# Tuning an antibody against KhpA

KhpA is an RNA-binding protein, here from Deinococci, and the sequence used may cover just one domain. The binding site centres on a glutamate-rich strand and the helix beside it. The binder is an antibody Fv.

Target sequence: MVVELVTYIAQNLVADPDRLEVEAREGGRGLTINIRCAKGDAGRIIGRGGRTINSIRTLARAAAEGHERVEVQLVDA

Starting binder: VH: EVQLVESGGGLVQPGGSLRLSCAASGFTFSYYAMNWVRQAPGKGLEWVSYISKNGGSTYYADSVKGRFTISRDNAKNSLYLQMNSLRAEDTAVYYCARNHFIIIGPRTARTFDYWGQGTLVTVSS VL: DIVMTQSPLSLPVTPGEPASISCRSSQSLLGSNGRNYLDWYLQKPGQSPQLLIYLASRRFSGVPDRFSGSGSGTDFTLKISRVEAEDVGVYYCMQHVTLYTFGQGTRLEIK

Folding the sequences together gives this model.
Amino acid sequence: MVVELVTYIAQNLVADPDRLEVEAREGGRGLTINIRCAKGDAGRIIGRGGRTINSIRTLARAAAEGHERVEVQLVDA
Amino acid sequence: EVQLVESGGGLVQPGGSLRLSCAASGFTFSYYAMNWVRQAPGKGLEWVSYISKNGGSTYYADSVKGRFTISRDNAKNSLYLQMNSLRAEDTAVYYCARNHFIIIGPRTARTFDYWGQGTLVTVSS
Amino acid sequence: DIVMTQSPLSLPVTPGEPASISCRSSQSLLGSNGRNYLDWYLQKPGQSPQLLIYLASRRFSGVPDRFSGSGSGTDFTLKISRVEAEDVGVYYCMQHVTLYTFGQGTRLEIK
């Protein structure tokens, strides 16, 4: 399941998993996965030059296997 | 587009049985926990039963424990409610409702994000 | 068991005016993660319920911004900044800390 994959990855990247929130939203543009975290954890999810969050996006889209359009966003709490 | 369509309601005598179905489409059914919620005519909402996404966990309101059984068939994108030993107070519109997928720390929130149109069950002599 | 109490039970409102609905729980709905496990639903006449607000203050997709939720612990409020005719219906709060409990509903009517 795409959202569980994103949750698992994010849980292993953050320092404070108790404040981690992962939400799936479905709409006309497909599946949107919103990640919220403690303020100090945003850099861990984004990574240098956005490399980490782009890797998460790549894995999420691969796990969807073309069945749905998938977006992954880091959002303010 | 998320759709939930209930069926199987009707008129049944006290002590009788009825099986409700809810057909899901427009989303990956096996990713979501599902619920039945009922509303007696002119009354408020009452949660009836919960089933986890894989069917491994079920919960029931005290008013229906031992009489109702929730089940699902993920291959058929279908949710079911088997209702036995029906009573007049079970008369209601029965809705299927999907739990929103949101994880917050170690906990899953259990908001009902989409509801079906409902099916009427009337228990009367 | 958590008891959910709404007030008022009936709320006549003039279009364009604000409305406020209270929901009170017998036990705290605040989790250790700082989230309140309280939702608001609207059932328009002849329709099934629809989600408005979840986790006390978050608007669900497609819900107009004139709807807002607030509160924490045991006291929660749903506000409509300017009531429109399409807002008519019965509003329910619901807790999801221990299984599920709905409030008894607040009927909003245009007077």

All structures and outcomes here are computed, not measured. Binder residues carry H: (heavy chain) or L: (light chain), target residues have no prefix, and numbering is sequential along each chain. Each mutant is built on the best design so far, called the reference.

## P to R at H:106, Y to F at L:54

H:P106 grazes D18, while framework residue L:Y54 hydrogen-bonds to E23 and R25. Would these replacements make the complex more or less stable?

About equally stable, by prediction, so neither is kept. H:R106 finds no steady partner, and L:F54, lacking the hydroxyl, only brushes E23 and R25. Those hydrogen bonds may be dispensable.

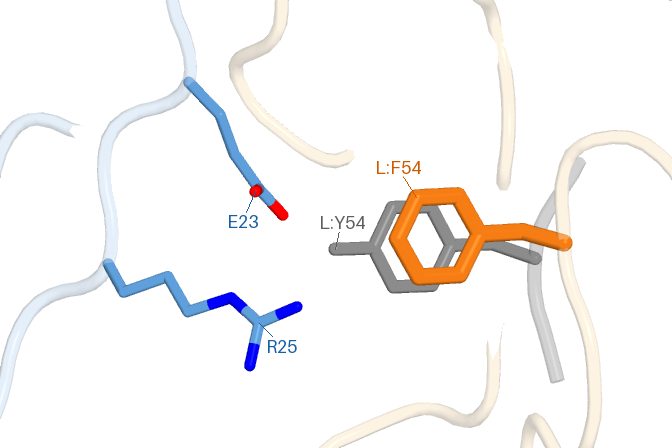
Y to F at L:54 beside E23 and R25, with the old side chain gray, the new one orange and target residues blue. Dashes in these pictures mark polar contacts in a single prediction; the text follows the consensus of the predictions, so the two can differ.

## H to Y at H:100, I to V at H:104

In CDR-H3, H:H100 hydrogen-bonds to E23 and H:I104 rests against E21. Could this pair tighten the hold?

No, the predicted hold is looser. The mutant has no reliable pose to inspect, though tyrosine may be too bulky for the histidine's place.

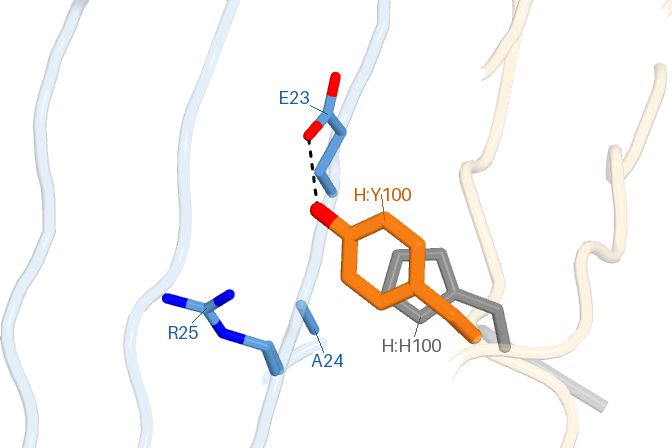
H to Y at H:100, with E23, A24 and R25.

## Y to T at H:32, R to F at H:98

Both original residues engage E26, H:Y32 by a hydrogen bond and H:R98 by a salt bridge. With only these replacements, would binding remain the same?

No, it is predicted to fall sharply, and the binder's placement becomes uncertain. Removing two partners of one carboxylate together is a plausible cause.

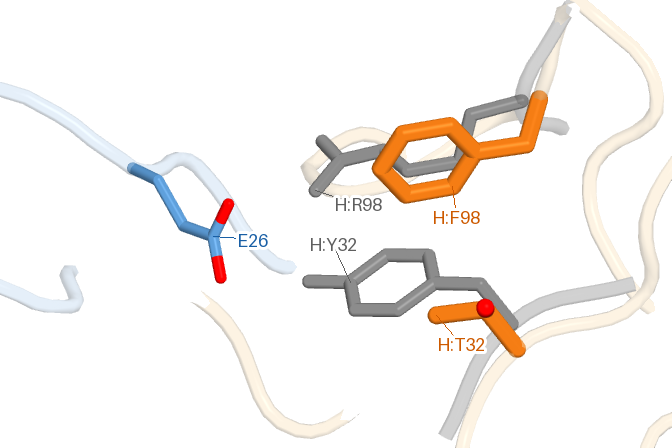
Y to T at H:32 and R to F at H:98 near E26, overlaid on the reference pose.

## I to V at H:102, R to H at L:58

H:I102 lies against E21 and E23, while L:R58 forms a salt bridge with E21. Is this pair expected to enhance or reduce affinity?

It is expected to reduce it greatly. No trustworthy pose emerges, but histidine, shorter and mostly uncharged, probably cannot maintain the bridge.

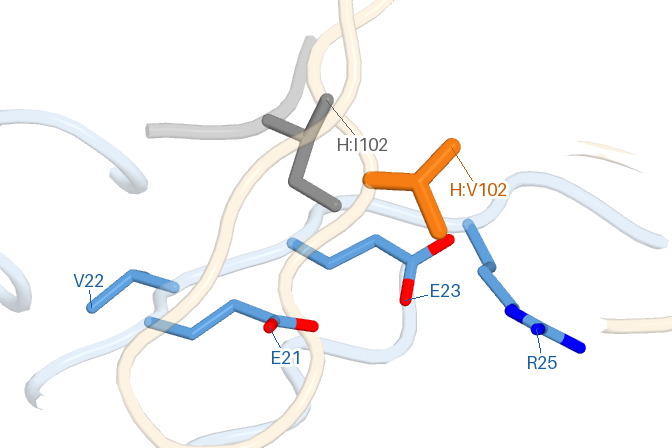
I to V at H:102 near E21 and E23, overlaid on the reference pose.

## Y to D at L:54, R to K at L:59

L:Y54 leans on E23 and bonds to both it and R25, whereas L:R59 has no lasting contact. Is this mutant weaker or stronger?

Weaker in the prediction, with no dependable pose. Aspartate removes the ring and would put negative charge near E23, which may repel it.

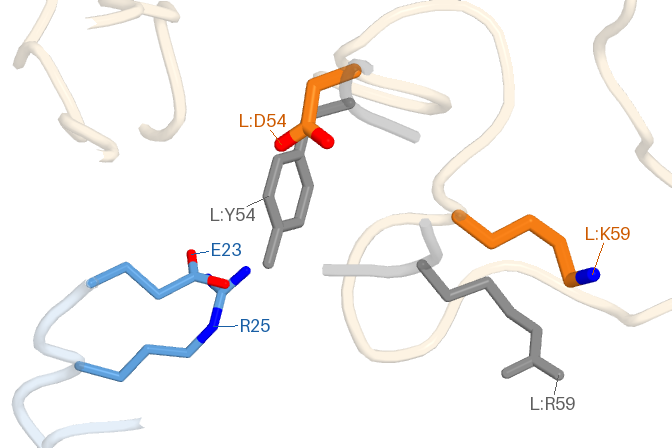
Y to D at L:54 and R to K at L:59, with E23 and R25.

## Y to W at H:32, R to K at L:35

H:Y32 touches and hydrogen-bonds to E26, and L:R35 forms a salt bridge with E21. Does binding go up, down or stay flat?

Predicted binding goes up, and this mutant becomes the reference. H:W32 still bonds to E26 but also covers A24 and R25, while L:K35 keeps the bridge. H:F27 and H:T28 now engage E26, H:R98 trades its salt bridge for a bond to the E26 backbone, and H:I102 leaves E21. The broader ring is a likely contributor, though neither replacement is tested alone.

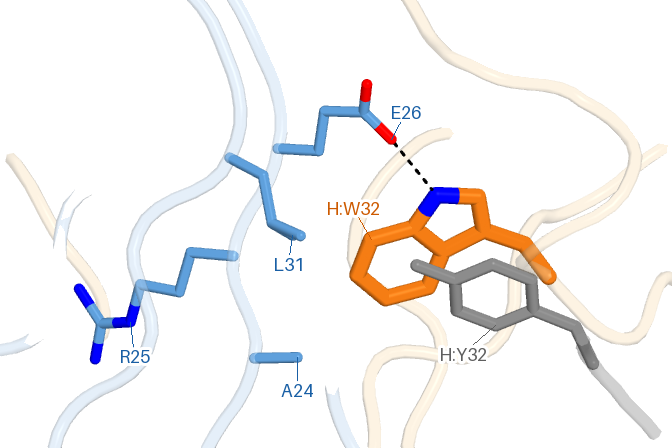
Y to W at H:32, with A24, R25, E26 and L31.

## G to P at H:26, I to T at H:102

H:G26 skims G27, and H:I102 sits against E23. Would the complex be more or less stable with these replacements?

About equally stable as modelled, so the reference stands. H:P26 meets G28, H:T102 keeps the E23 contact, and H:T28 bonds to E68. Extra contacts need not add up to a gain.

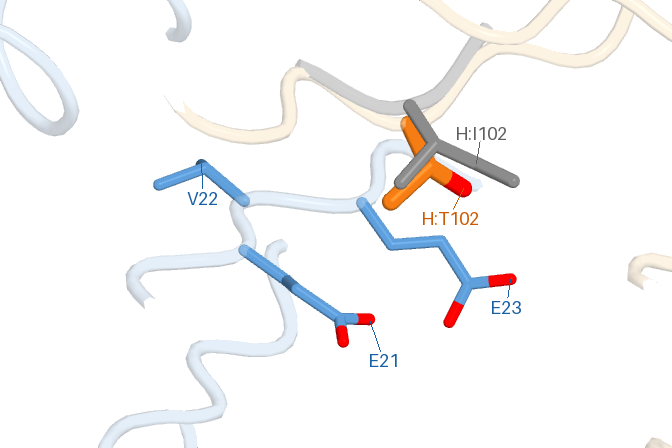
I to T at H:102, with E21, V22 and E23.

## F to R at H:27, Y to H at H:114

H:F27 presses against E26, which H:Y114 only brushes. Could these replacements give a tighter hold?

No, the computed hold is looser. H:R27 bonds to the backbone of the target's H67, and H:R98 returns to its salt bridge. However, H:T28 and H:R98 lose backbone-mediated bonds with E26, and H:W32 slips off R25. The phenylalanine may help organize this patch.

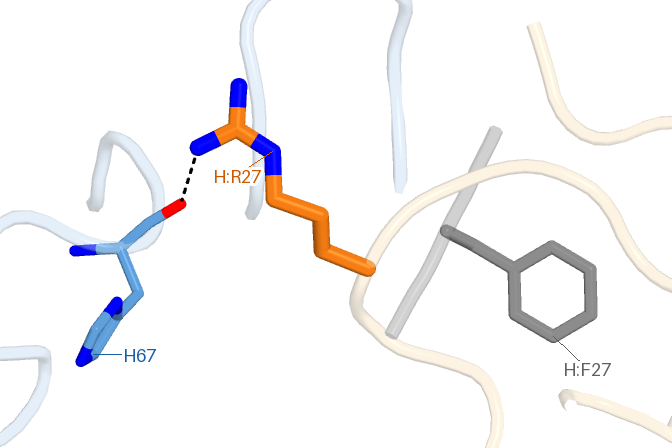
F to R at H:27 near the target's H67, with the old binder overlaid on the new pose.

## W to D at H:32, I to R at H:104

H:W32 spans A24 to E26, and H:I104 touches E21. If nothing else changed, would binding stay the same?

No, a large decrease is predicted, with no reliable pose. Aspartate sacrifices the broad ring and would face the like charge of E26, probably outweighing anything arginine offers E21.

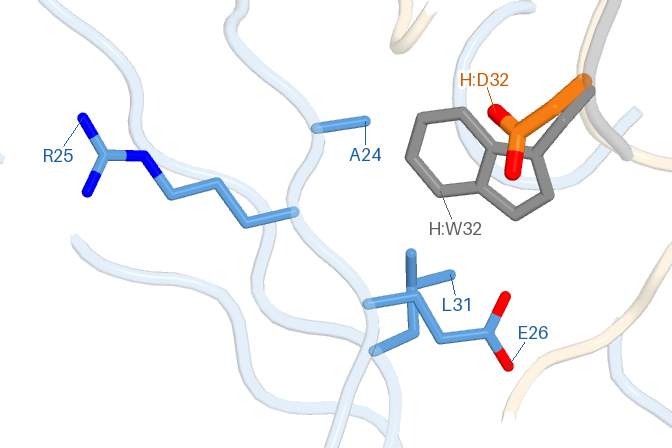
W to D at H:32 near A24, R25 and E26, overlaid on the reference pose.

## Y to F at L:100

L:Y100, in CDR-L3, makes no steady target contact. Should removing its hydroxyl enhance or reduce affinity?

It is expected to reduce it. L:F100 also stays off the target, while H:F101 loses its packing against A24 and H:H100 gains contact with R25. The effect seems indirect, and these contacts do not clearly explain it.

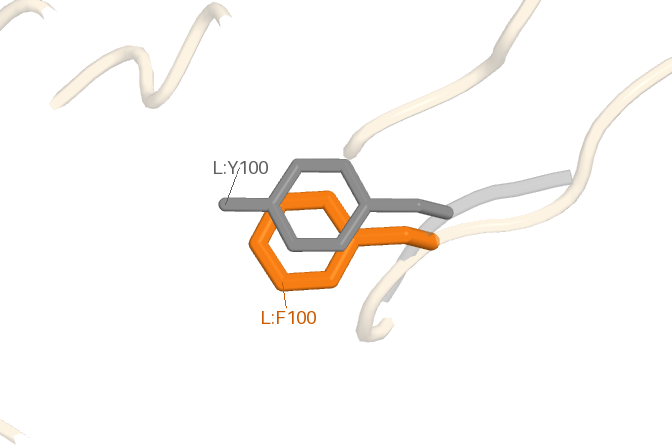
Y to F at L:100, with no target residue close enough to draw.

## G to A at H:105, Y to F at L:54

H:G105 bonds backbone to backbone with L20 of the target, and L:Y54 bonds to E23 and R25. Weaker or stronger with both replaced?

Weaker, by prediction. Those hydrogen bonds disappear, although H:I103 gains contact with V3. Since the same L:54 replacement appears in an earlier neutral pair, suspicion falls on alanine, whose methyl group may disturb the backbone's fit.

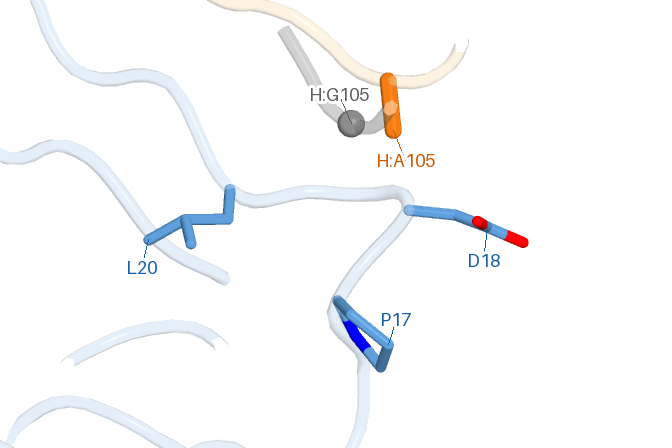
G to A at H:105, with P17, D18 and L20.

## I to N at H:103, I to Y at H:104

H:I103 rests on T7 and pairs with the V22 backbone, while H:I104 lies against E21. Is binding up, down or flat?

Far down, as computed. Both new residues keep those contacts, and H:N103 even adds a hydrogen bond to T7, but H:G105 loses its bond to L20. Burying a polar amide may be costly, or tyrosine may displace the loop.

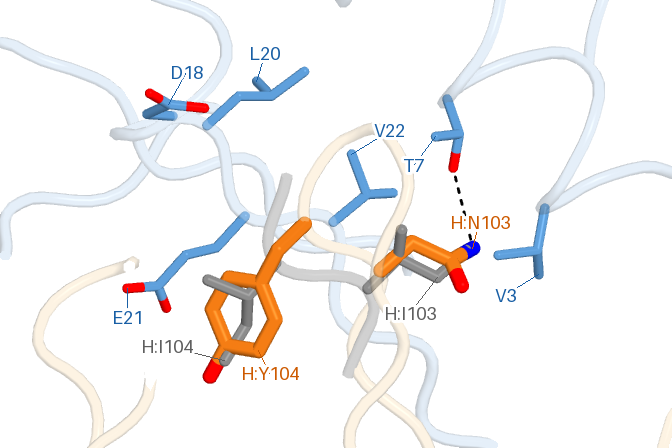
I to N at H:103 and I to Y at H:104, with T7, L20, E21 and V22.

## K to R at L:35, R to E at L:58

Both original residues form salt bridges with E21, though L:R58 also sits near the positive R36. Would this pair leave the complex more or less stable?

Less stable in the model. L:R35 keeps its bridge but approaches R36, and L:E58 finds no steady partner. Pairing with E21 seems to matter more at L:58 than escaping R36.

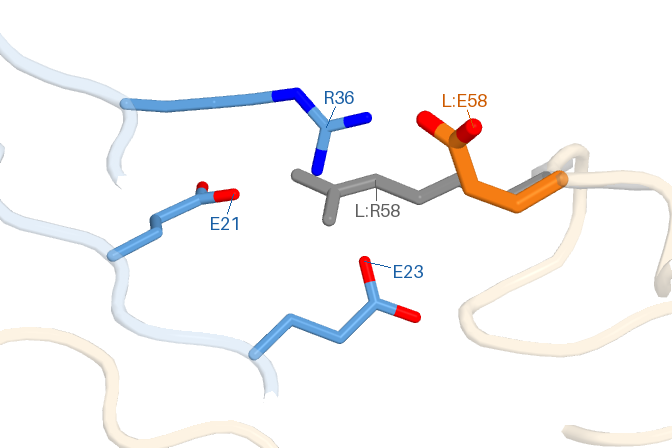
R to E at L:58, with E21, E23 and R36.

## I to V at H:102

In the reference, H:I102 rests against E23. Could trimming it by one carbon tighten the hold?

Yes, the predicted hold is tighter, and valine joins the reference. It touches E23 too, so contacts do not explain the gain. The result does suggest that histidine at L:58 caused the earlier paired loss, although the reference has since changed.

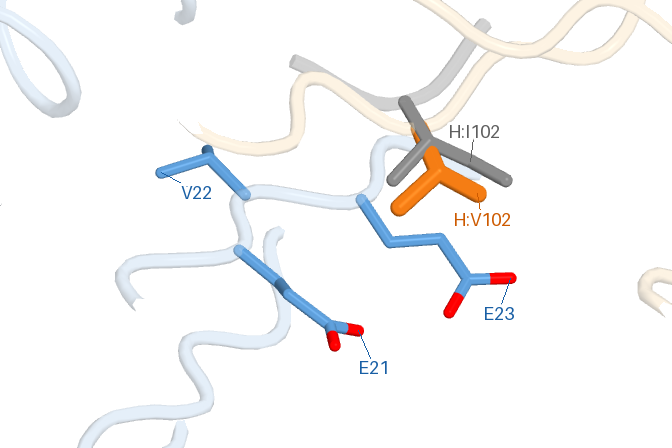
I to V at H:102, with E21, V22 and E23.

## G to Y at H:105, Y to N at L:54

H:G105 holds the target's backbone at L20, and L:Y54 engages E23 and R25. With these as the only differences, would binding remain the same?

No, it is predicted to drop steeply, leaving no clear pose. Tyrosine may not fit the glycine's place, and asparagine removes the ring lying against E23.

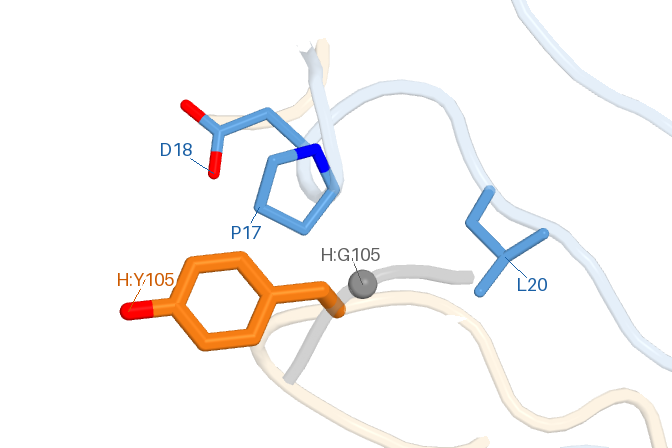
G to Y at H:105, with P17, D18 and L20.

## R to S at H:107, T to S at H:111

Neither CDR-H3 residue consistently touches the target. Are two serines expected to enhance or reduce affinity?

They are expected to enhance it, and both enter the reference. Neither makes a steady contact, but H:Y31 now meets V2 and L:S61 hydrogen-bonds to R25. Smaller side chains may let the loop, and with it the binder, settle better.

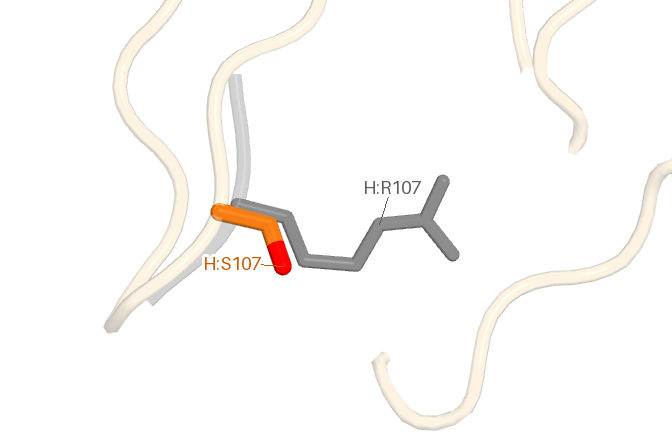
R to S at H:107, with no target residue close enough to draw.

## T to I at H:108

H:T108 also lacks a steady target contact. Is the binder weaker or stronger with isoleucine?

Neither, by prediction, so threonine stays. H:I108 finds no partner, and H:Y31 loses V2, which suggests that contact matters little by itself.

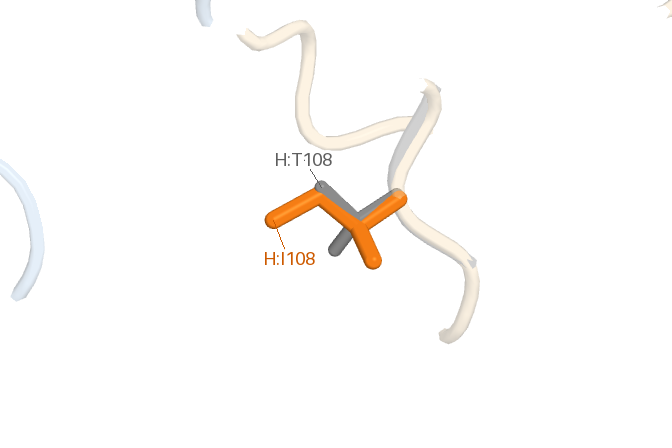
T to I at H:108, with no target residue close enough to draw.

## What KhpA wants from a binder

The best design carries Y to W at H:32, I to V at H:102, R to S at H:107, T to S at H:111 and R to K at L:35. It is predicted to bind far better than the start, with a confidently modelled interface.

Its sequence: VH: EVQLVESGGGLVQPGGSLRLSCAASGFTFSYWAMNWVRQAPGKGLEWVSYISKNGGSTYYADSVKGRFTISRDNAKNSLYLQMNSLRAEDTAVYYCARNHFVIIGPSTARSFDYWGQGTLVTVSS VL: DIVMTQSPLSLPVTPGEPASISCRSSQSLLGSNGKNYLDWYLQKPGQSPQLLIYLASRRFSGVPDRFSGSGSGTDFTLKISRVEAEDVGVYYCMQHVTLYTFGQGTRLEIK

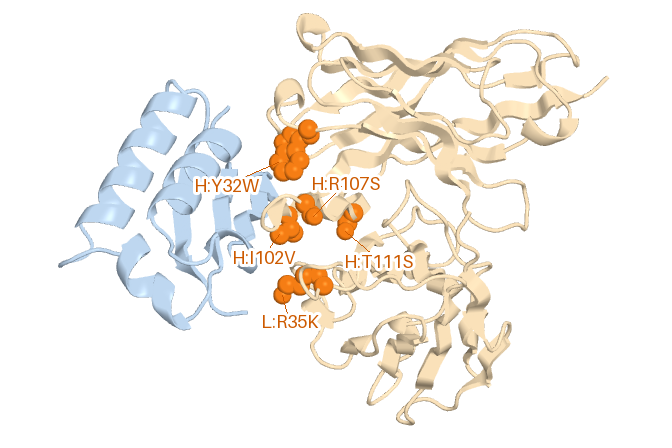
The whole final complex, with the target pale blue, the binder pale orange and side chains that differ from the start as orange spheres.

The predictions favor a CDR-H3 that runs along the target's strand, with backbone bonds from H:103 to V22 and from H:105 to L20. The preferred loop has histidine at H:100, phenylalanine at H:101, valine at H:102, isoleucines at H:103 and H:104, and glycine at H:105, followed by serines at H:107 and H:111.

Around E26, they favor aromatic rings at H:27 and H:32, with arginine at H:98. E21 is best matched by positive charges at L:35 and L:58, and E23 by a ring at L:54, whose hydroxyl appears optional. H:Y31 and H:K53 cover the target's N-terminal end, though neither is varied.

Judging mostly from paired replacements, the predictions disfavor acidic side chains facing the glutamates, anything larger than glycine at H:105, and added polarity or bulk at H:103 and H:104. Residues outside the interface deserve care too, since L:100 fares better as tyrosine than as phenylalanine.